Mutations in a minibinder against PtuB

The target is PtuB, the effector HNH endonuclease of the retron Ec78 anti-phage system from the Acinetobacter calcoaceticus/baumannii complex.

Target sequence: MRSLSRINEAPRLLERLKRKNVAWKLIGEANKNEISQAILVFQGQYCAYCEASLINNKHIEHFAKRSEFPKKIYEWDNLFLSCESKVHCGHFKDNINLSKYASVYDYRSLIKPDVDNPSDFLFFSISGEVLPKKGIDKGLQDKAELTINVFNLNEEGLKNIRSGILSSNKEIVKYIYSLDDDLETAKLLEEYKQYYSKQPYSTALLDLLLNTPEARV

Starting binder: SEERREAVERTKQNATILSEETLTKLHRYLRRQVRENPSEDVEIASEAAFAMLPPSAQRALLAE

Modelled complex:
């Protein structure tokens, strides 16, 4: 999960839709596209939760879901883009009562990627699992665990995608750390930090590059 | 079309982050690993590094 910063202003459209109390189902494609384009400015083409590519694979995500929090429908800081998966991320969260784990959760107890730094709560195993970071307070571990479960971030297909990406990129990491020249190693690490930060599943790739000693051998 | 133009621009920026020198050296290393320690992962990584190179660099590597 990437750390996000709302660097741009909220679209004026949101204030108009709120003032006129327009139902979400009635806002139309043009208004949805304007909102989506504004979110893309600070979020990029990556799912707010799993970091999958959003090309032909996105919807406007309400962090506090619309059915329970109608007053937050047009709040800028409640809006993200999520992938279209039905089994993880935004759609899974909005249908949590359809899952085996479907008890009431409080959205304020989830990691919020535009306020929290998700790397303070989460890390990735070399096998593609996302896990609560060790050595953090129990309250923060509970928040991490709840977030993983509510968004289903270890869904089997999603784990398999991350596993495949990490497995092939491990060969690149092995090459970088095999170099005998510390200056060349530092240069390649910087190049790959910038490259991975612009890829789908960037936080898993950055963990592999920087925080996974077992990938270096 | 503005969305498409932006996607093309991001792809171009991503392609220039890794230097041609880095990708060439990486591909030579991975090509050796394909011969000496073959695996699907090594082959995928080798093909990915090659695909990121411009056509002139690709032709030069194939001529080796």
């Amino acid at each position: 999960m990437r750390s996000l910063s709302r660097i741009n202003e909220a679209p004026r459209l949101l204030e108009r839709l709120k003032r006129k109390n327009v139902a979400w189902k009635l806002i139309g494609e043009a208004n949805k596209n304007e909102i989506s384009q504004a979110i893309l400015v600070f979020q990029g083409q990556y799912c707010a939760y799993c970091e999958a590519s959003l090309i032909n694979n996105k919807h406007i995500e309400h962090f506090a879901k619309r059915s329970e929090f109608p007053k937050k429908i047009y709040e800028w800081d409640n809006l993200f883009l999520s992938c279209e998966s039905k089994v993880h991320c935004g759609h899974f969260k909005d249908n949590i009562n359809l899952s085996k784990y479907a008890s009431v959760y409080d959205y304020r107890s989830l990691i919020k990627p535009d306020v929290d730094n998700p790397s303070d709560f989460l890390f990735f195993s070399i096998s593609g699992e996302v896990l609560p970071k060790k050595g953090i307070d129990k309250g923060l571990q509970d928040k991490a665990e709840l977030t993983i479960n509510v968004f289903n971030l270890n869904e089997e297909g999603l784990k398999n995608i991350r596993s495949g990406i990490l497995s092939s990129n491990k060969e690149i990491v092995k090459y970088i750390y095999s170099l005998d020249d510390d200056l060349e190693t530092a240069k390649l690490l910087e190049e790959y930090k910038q490259y991975y930060s612009k890829q789908p599943y960037s936080t898993a790739l950055l963990d592999l590059l920087l925080n996974t000693p077992e990938a270096r051998v | 079309s503005e969305e498409r133009r932006e996607a093309v621009e991001r792809t171009k920026q991503n392609a220039t982050i890794l230097s041609e020198e880095t990708l060439t050296k990486l591909h030579r290393y991975l090509r050796r690993q394909v011969r000496e320690n073959p695996s699907e992962d090594v082959e995928i990584a080798s093909e990915a590094a090659f695909a990121m190179l411009p056509p002139s660099a690709q032709r030069a590597l194939l001529a080796e």

Every structure and every change in binding described here is a prediction, not a measurement.

1. Arg10Gln + Asn14Val leaves the binder about as likely to bind, by the model, as the starting design, which remains the baseline. Both positions lie in the binder's first helix. Gln10 only grazes the target's Gln45, as the arginine did. Asn14 brushes the target's Tyr195, Lys198 and Gln199, whereas valine settles against Tyr195 and Lys198. A small hydrophobic group suits an aromatic ring and the aliphatic stem of a lysine, but the closer fit brings the pair no net benefit.

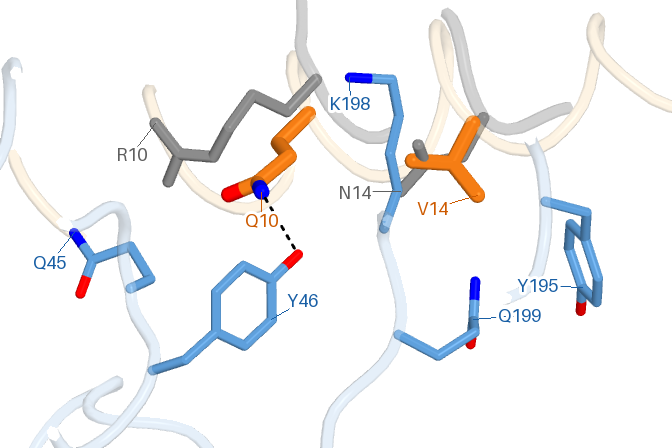
Asn14Val and Arg10Gln, with old side chains in gray, new ones in orange, and the target's Gln45, Tyr46, Tyr195, Lys198 and Gln199 in blue. Throughout, dashed lines are the polar contacts of just the one model drawn; the description keeps to bonds found in a majority of the models.

2. Leu18Lys makes binding far less likely in the model and is discarded. Leu18, in the loop after the first helix, nestles among the target's Glu191, Tyr192 and Tyr195, while lysine makes only glancing contact with the target's Lys187. The binder shifts, and although its Thr22 and Leu26 find new packing, its Ile17 comes away from the target's Gln194, Tyr195 and Lys198. The probable cause is the cost of burying a charge against aromatic rings, even with a glutamate nearby.

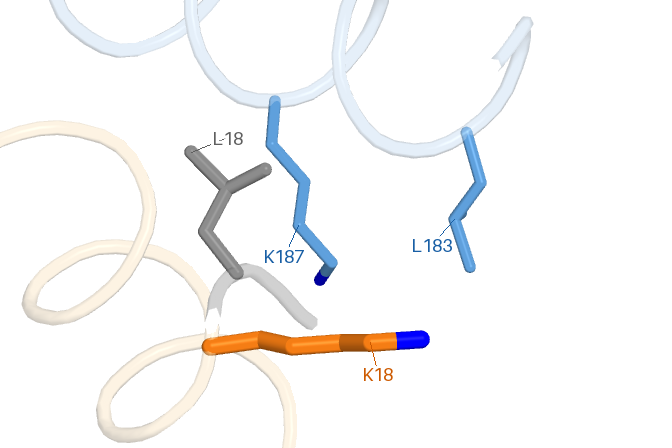
Leu18Lys beside the target's Leu183 and Lys187, with the old binder superposed on the new pose.

3. With Lys12Met + Thr16Ser, the model finds the design more likely to bind, and it becomes the baseline. Neither of these first-helix positions had a stable contact with the target. Ser16 still has none, and Met12 just reaches the target's Tyr195 and Gln199. The binder also moves, bringing its Arg4 against the target's Gly164, and its Ala7 and Thr11 against Ile165. Trading a charge for a flexible nonpolar chain may let the helix lie closer, though the two mutations cannot be separated.

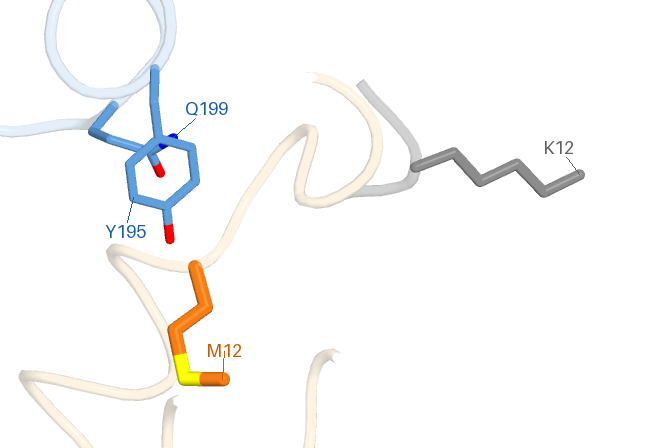
Lys12Met near the target's Tyr195 and Gln199, with the old binder overlaid on the new pose.

4. Leu18Val + Asp41Gly lowers the predicted chance of binding, so the baseline stands. In the loop, the shorter valine keeps the target's Tyr192 and Tyr195 but loses Glu191. In the third helix, Asp41 rested on the target's Ser167 and Ser168, close to the like charge of Glu171. Glycine removes that repulsion but also the packing, and it tends to weaken helices. The binder shifts and gives up its first-helix contacts with the target's Gly164 and Ile165. Either smaller residue could be responsible.

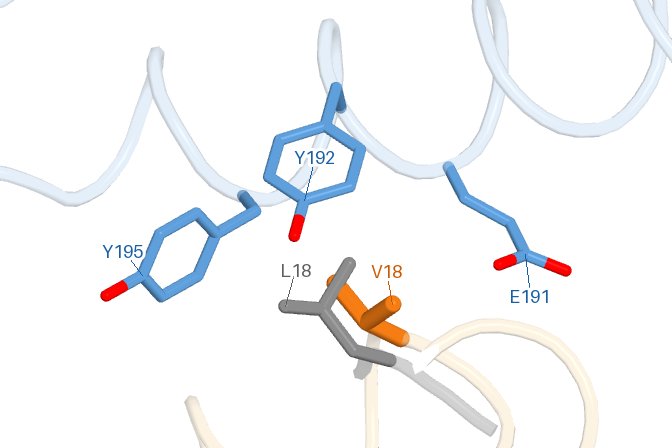
Leu18Val with the target's Glu191, Tyr192 and Tyr195.

5. Glu9Arg gives a design that is more likely to bind, by the model, and it is carried forward. Neither side chain at this first-helix position holds a lasting contact with the target, so the contacts do not explain the gain. The charge reversal might suit the acidic stretch of the target around Glu184 and Glu191 at long range, or it might act within the binder.

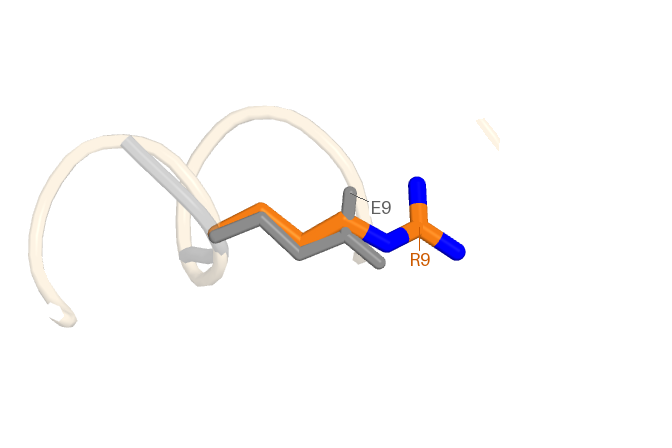
Glu9Arg, with no target residue near enough to be drawn.

6. Asn14Tyr + Leu26Val makes no real difference to the modelled likelihood of binding and is not kept. Asn14 lies against the target's Lys198 and hydrogen-bonds to its backbone; tyrosine gives up that bond and packs against both Lys198 and Tyr195. In the second helix, Val26 retains leucine's contacts with the target's Ile172 and Tyr175 and adds Tyr192. Elsewhere the binder's Lys25 and Tyr29 gain contacts while its Thr11 and Gln13 lose some, so gains and losses may simply cancel.

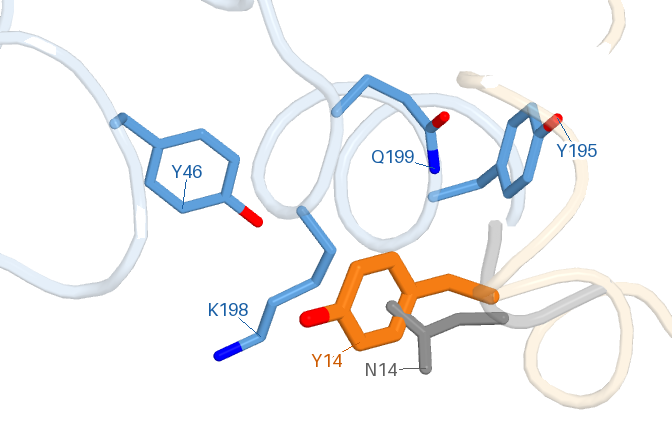
Asn14Tyr among the target's Tyr46, Tyr195, Lys198 and Gln199.

7. Leu26Ile + Arg59Glu is less likely to bind, according to the model, and is dropped. Ile26 meets the target's Ile172, Tyr175 and Tyr192, just as valine did, and position 59 in the fourth helix has no persistent target contact in either form. Some contacts appear elsewhere, but packing is lost between binder Asn14 and target Lys198, and between binder Val42 and target Glu171. The isoleucine's shape may disturb the fit, or the charge reversal may act indirectly.

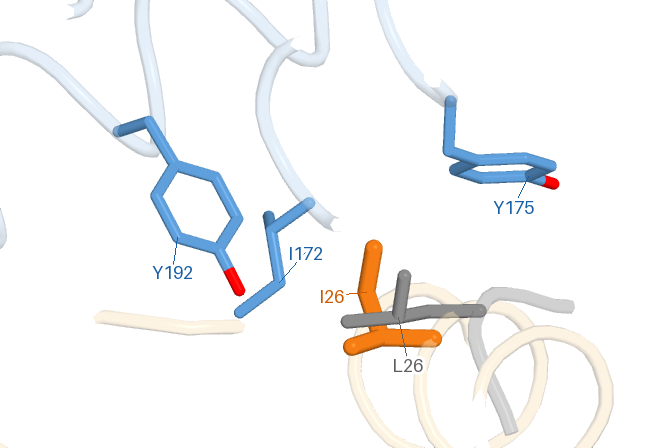
Leu26Ile against the target's Ile172, Tyr175 and Tyr192.

8. After Asn14Gln + Lys25Phe, predicted binding is far less likely, and the baseline is unchanged. In the baseline, Asn14 bonds to the backbone of the target's Lys198, and Lys25 in the second helix forms a salt bridge with the target's Glu184. The mutant cannot be placed reliably, so its contacts are unknown. Phenylalanine cannot make the salt bridge, and position 14 has already tolerated valine and tyrosine, which casts suspicion on Lys25Phe without clearing the glutamine.

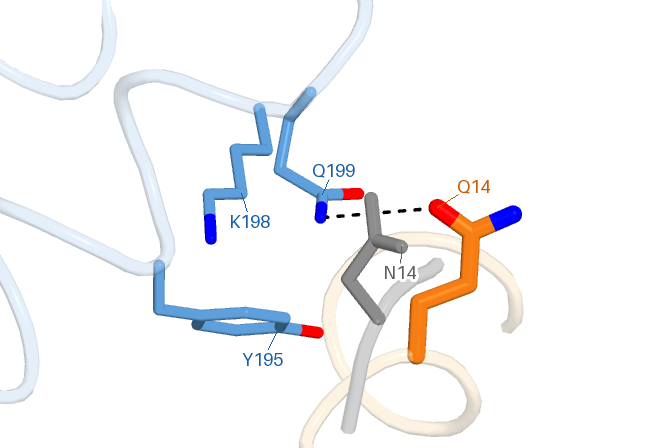
Asn14Gln with the target's Tyr195, Lys198 and Gln199.

9. Ser46Phe leaves the design less likely to bind in the model and is set aside. This third-helix position does not engage the target with either side chain, yet the binder's nearby Asp41 loses its packing against the target's Ser168. An indirect effect is plausible, with a large ring crowding the binder's own helices where a serine used to fit.

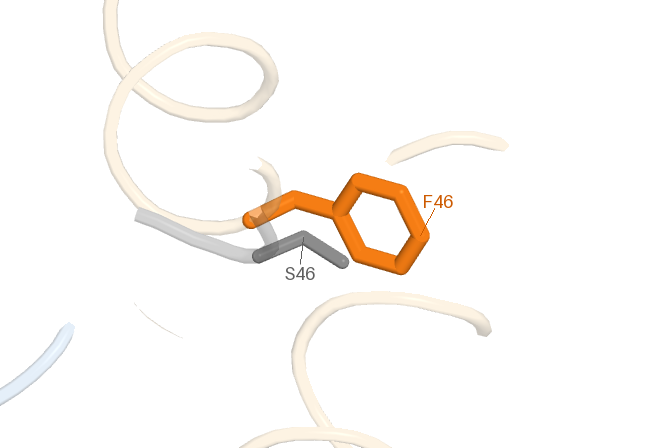
Ser46Phe, with no target residue within drawing range.

10. Ala15Leu + Ser56Glu raises the modelled likelihood of binding and becomes the new baseline. Ala15, late in the first helix, only skimmed the target's Tyr195, whereas leucine packs against Ile172, a good aliphatic match. Position 56 in the fourth helix stays out of the interface. The binder resettles: its Thr11 leaves the target's Ile165 and Tyr195, its Gln13 switches a backbone hydrogen bond from Gln199 to Tyr195, and its Asn14 now bonds to the target's Ser168 and Asn169. Leu15 is the more obvious cause, but it is not tested alone.

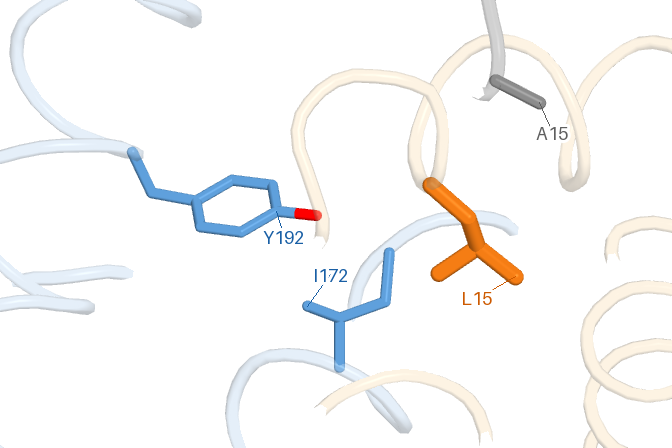
Ala15Leu with the target's Ile172 and Tyr192, the old binder superposed on the new pose.

11. For Glu2Arg + Thr11Ala, the model sees binding as about equally likely, and neither mutation is retained. Both are in the first helix. Position 2 makes no sustained contact with either charge, and Ala11 lightly touches the target's Ser168, as threonine did. In this pose, neither side chain seems to contribute much.

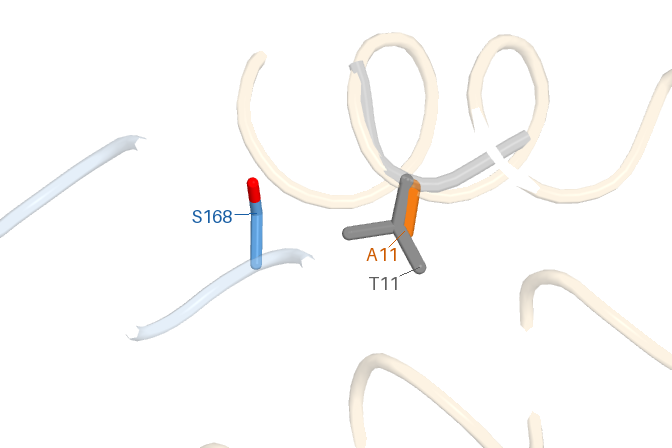
Thr11Ala next to the target's Ser168.

12. Asn14Ile + Leu18Tyr is far less likely to bind, by the model, and is rejected. Asn14 now hydrogen-bonds to the target's Ser168, Asn169 and Tyr195, with a backbone hydrogen bond to Tyr192, the residue on which binder Leu18 rests. No dependable pose emerges for the mutant. Isoleucine has no side-chain donor or acceptor, so a nonpolar residue at 14 may cost more than it did before this network formed. The bulkier, more polar tyrosine at 18 could also be at fault.

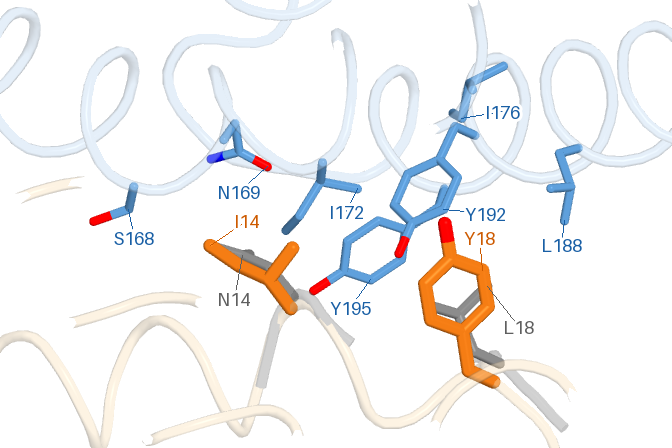
Asn14Ile and Leu18Tyr amid target residues including Ser168, Asn169, Ile172, Tyr192 and Tyr195.

13. Leu18Trp + Asp41Asn reduces the predicted likelihood of binding, and the baseline holds. Tryptophan spreads beyond the target's Tyr192 to Ile172, Tyr175, Ile176 and Leu188. Asp41, in the current pose, packs against the target's Lys170 and forms a salt bridge with it; neutral asparagine loses both interactions and merely grazes Ser167 and Glu171. Either the lost charge pair outweighs the broader hydrophobic contact, or the indole fits less well than its reach suggests.

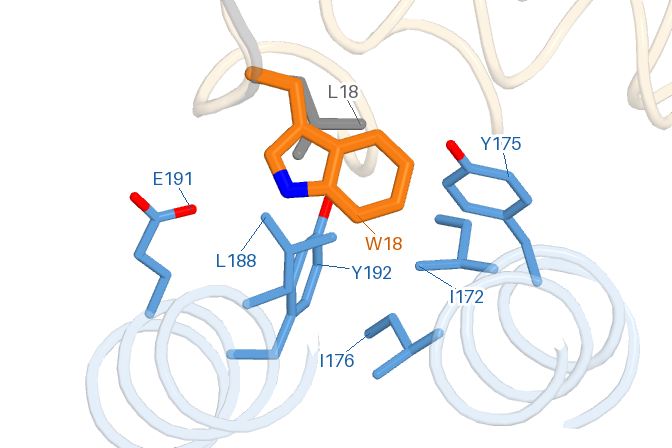
Leu18Trp among the target's Ile172, Tyr175, Ile176, Leu188, Glu191 and Tyr192.

14. The model rates Gln13Arg + Leu30Ile less likely to bind, so it is not adopted. Local contacts offer little explanation: Arg13 in the first helix keeps the backbone hydrogen bond to the target's Tyr195, and Ile30 in the second brushes the target's Glu171 as leucine did. Binder Tyr29 gains contact with target Lys174, while binder Asn14 loses its bond to target Ser168. That loss may matter, though it cannot be assigned to either mutation.

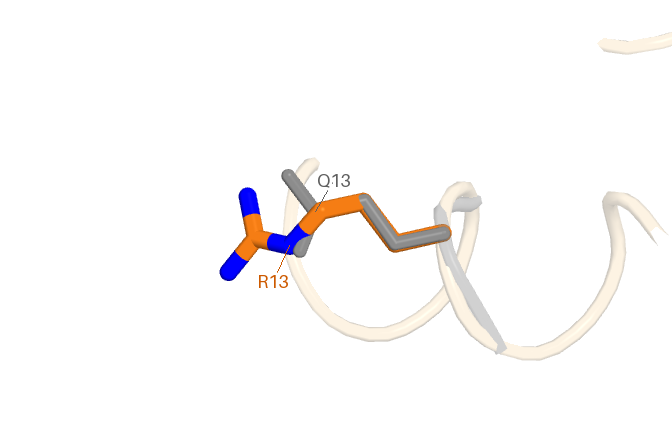
Gln13Arg, with no target residue close enough to appear.

15. With Tyr29Leu + Asp41Gln, binding is again less likely by the model, and the baseline stays. Tyr29 in the second helix lies against the target's Tyr175 and Ser178, while leucine reaches only Tyr175. Gln41 still leans on the target's Lys170 and adds hydrogen bonds to Ser167 and Glu171, but the salt bridge is gone. Binder Thr22 moves from target Leu188 to Tyr175, and binder Val42 leaves Glu171. The new bonds apparently do not make up for the lost charge, the lost ring, or both.

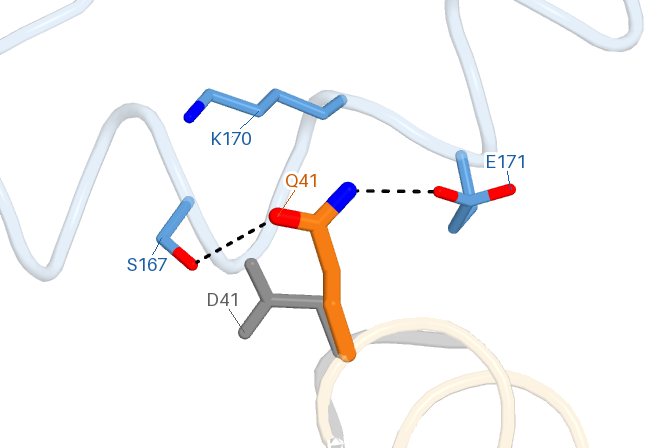
Asp41Gln with the target's Ser167, Lys170 and Glu171.

16. Leu26Thr + Leu30Ser makes the design far less likely to bind in the model and is discarded. The binder adopts a different pose. Where Leu26 rested on the target's Tyr175, threonine also reaches Ile172 and Tyr192 and hydrogen-bonds to the latter. Ser30 loses leucine's faint contact with the target's Glu171. Putting small polar residues in place of both second-helix leucines probably weakens the helix and its hydrophobic packing, despite the added contacts.

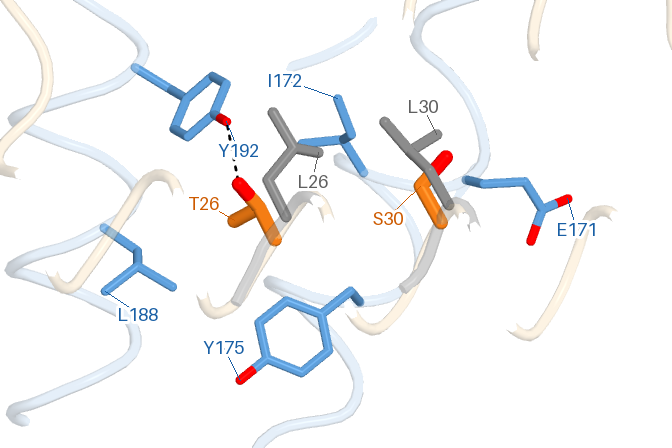
Leu26Thr and Leu30Ser with the target's Glu171, Ile172, Tyr175, Leu188 and Tyr192, the old binder overlaid on the new pose.

The best design is the baseline set in trial 10, carrying Glu9Arg + Lys12Met + Ala15Leu + Thr16Ser + Ser56Glu. By the model it is far more likely to bind than the starting design, and its interface is predicted with confidence.

Final binder: SEERREAVRRTMQNLSILSEETLTKLHRYLRRQVRENPSEDVEIASEAAFAMLPPEAQRALLAE

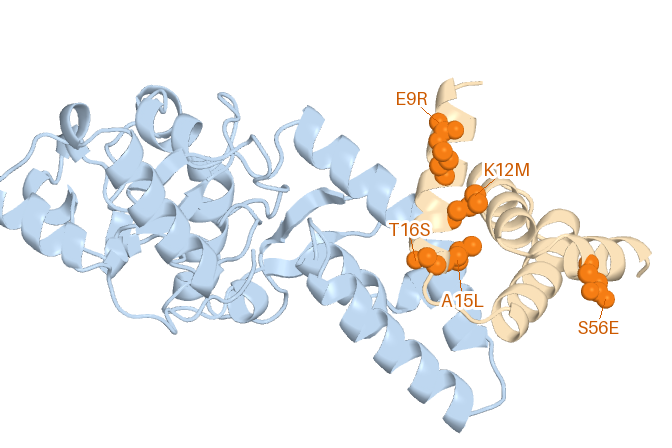
The whole final complex, with the target in pale blue, the binder in pale orange, and side chains that differ from the start as orange spheres.

The predictions favor a binder that covers the target's Ile172, Tyr175, Leu188, Tyr192 and Tyr195 with largely hydrophobic side chains. In the binder these are Leu15, Ile17, Leu18 and Leu26, flanked by Thr22 and the ring of Tyr29. No replacement tried at 18 matches leucine, while 26 also accepts valine in one pairing. Around this patch, the favored binder residues are polar and specific: Asn14 for hydrogen bonds to the target's Ser168, Asn169 and Tyr195, a positive charge at 25 for the target's Glu184, and a negative one at 41 for its Lys170. Binder Gln13 adds a backbone hydrogen bond, and the small Val42 and Ala45 sit against the target's Glu171. Outside the direct contacts, arginine is preferred to glutamate at 9, and Met12 with Ser16 to the original pair.

The clearest things to avoid are lysine at 18 and phenylalanine at 46, each tested alone. Paired mutations argue less directly against removing the charges at 25 or 41, making 14 nonpolar once its hydrogen-bond network has formed, and placing small polar residues at both 26 and 30. Extra contacts are a poor guide on their own, since several designs gain them while becoming less likely to bind in the model.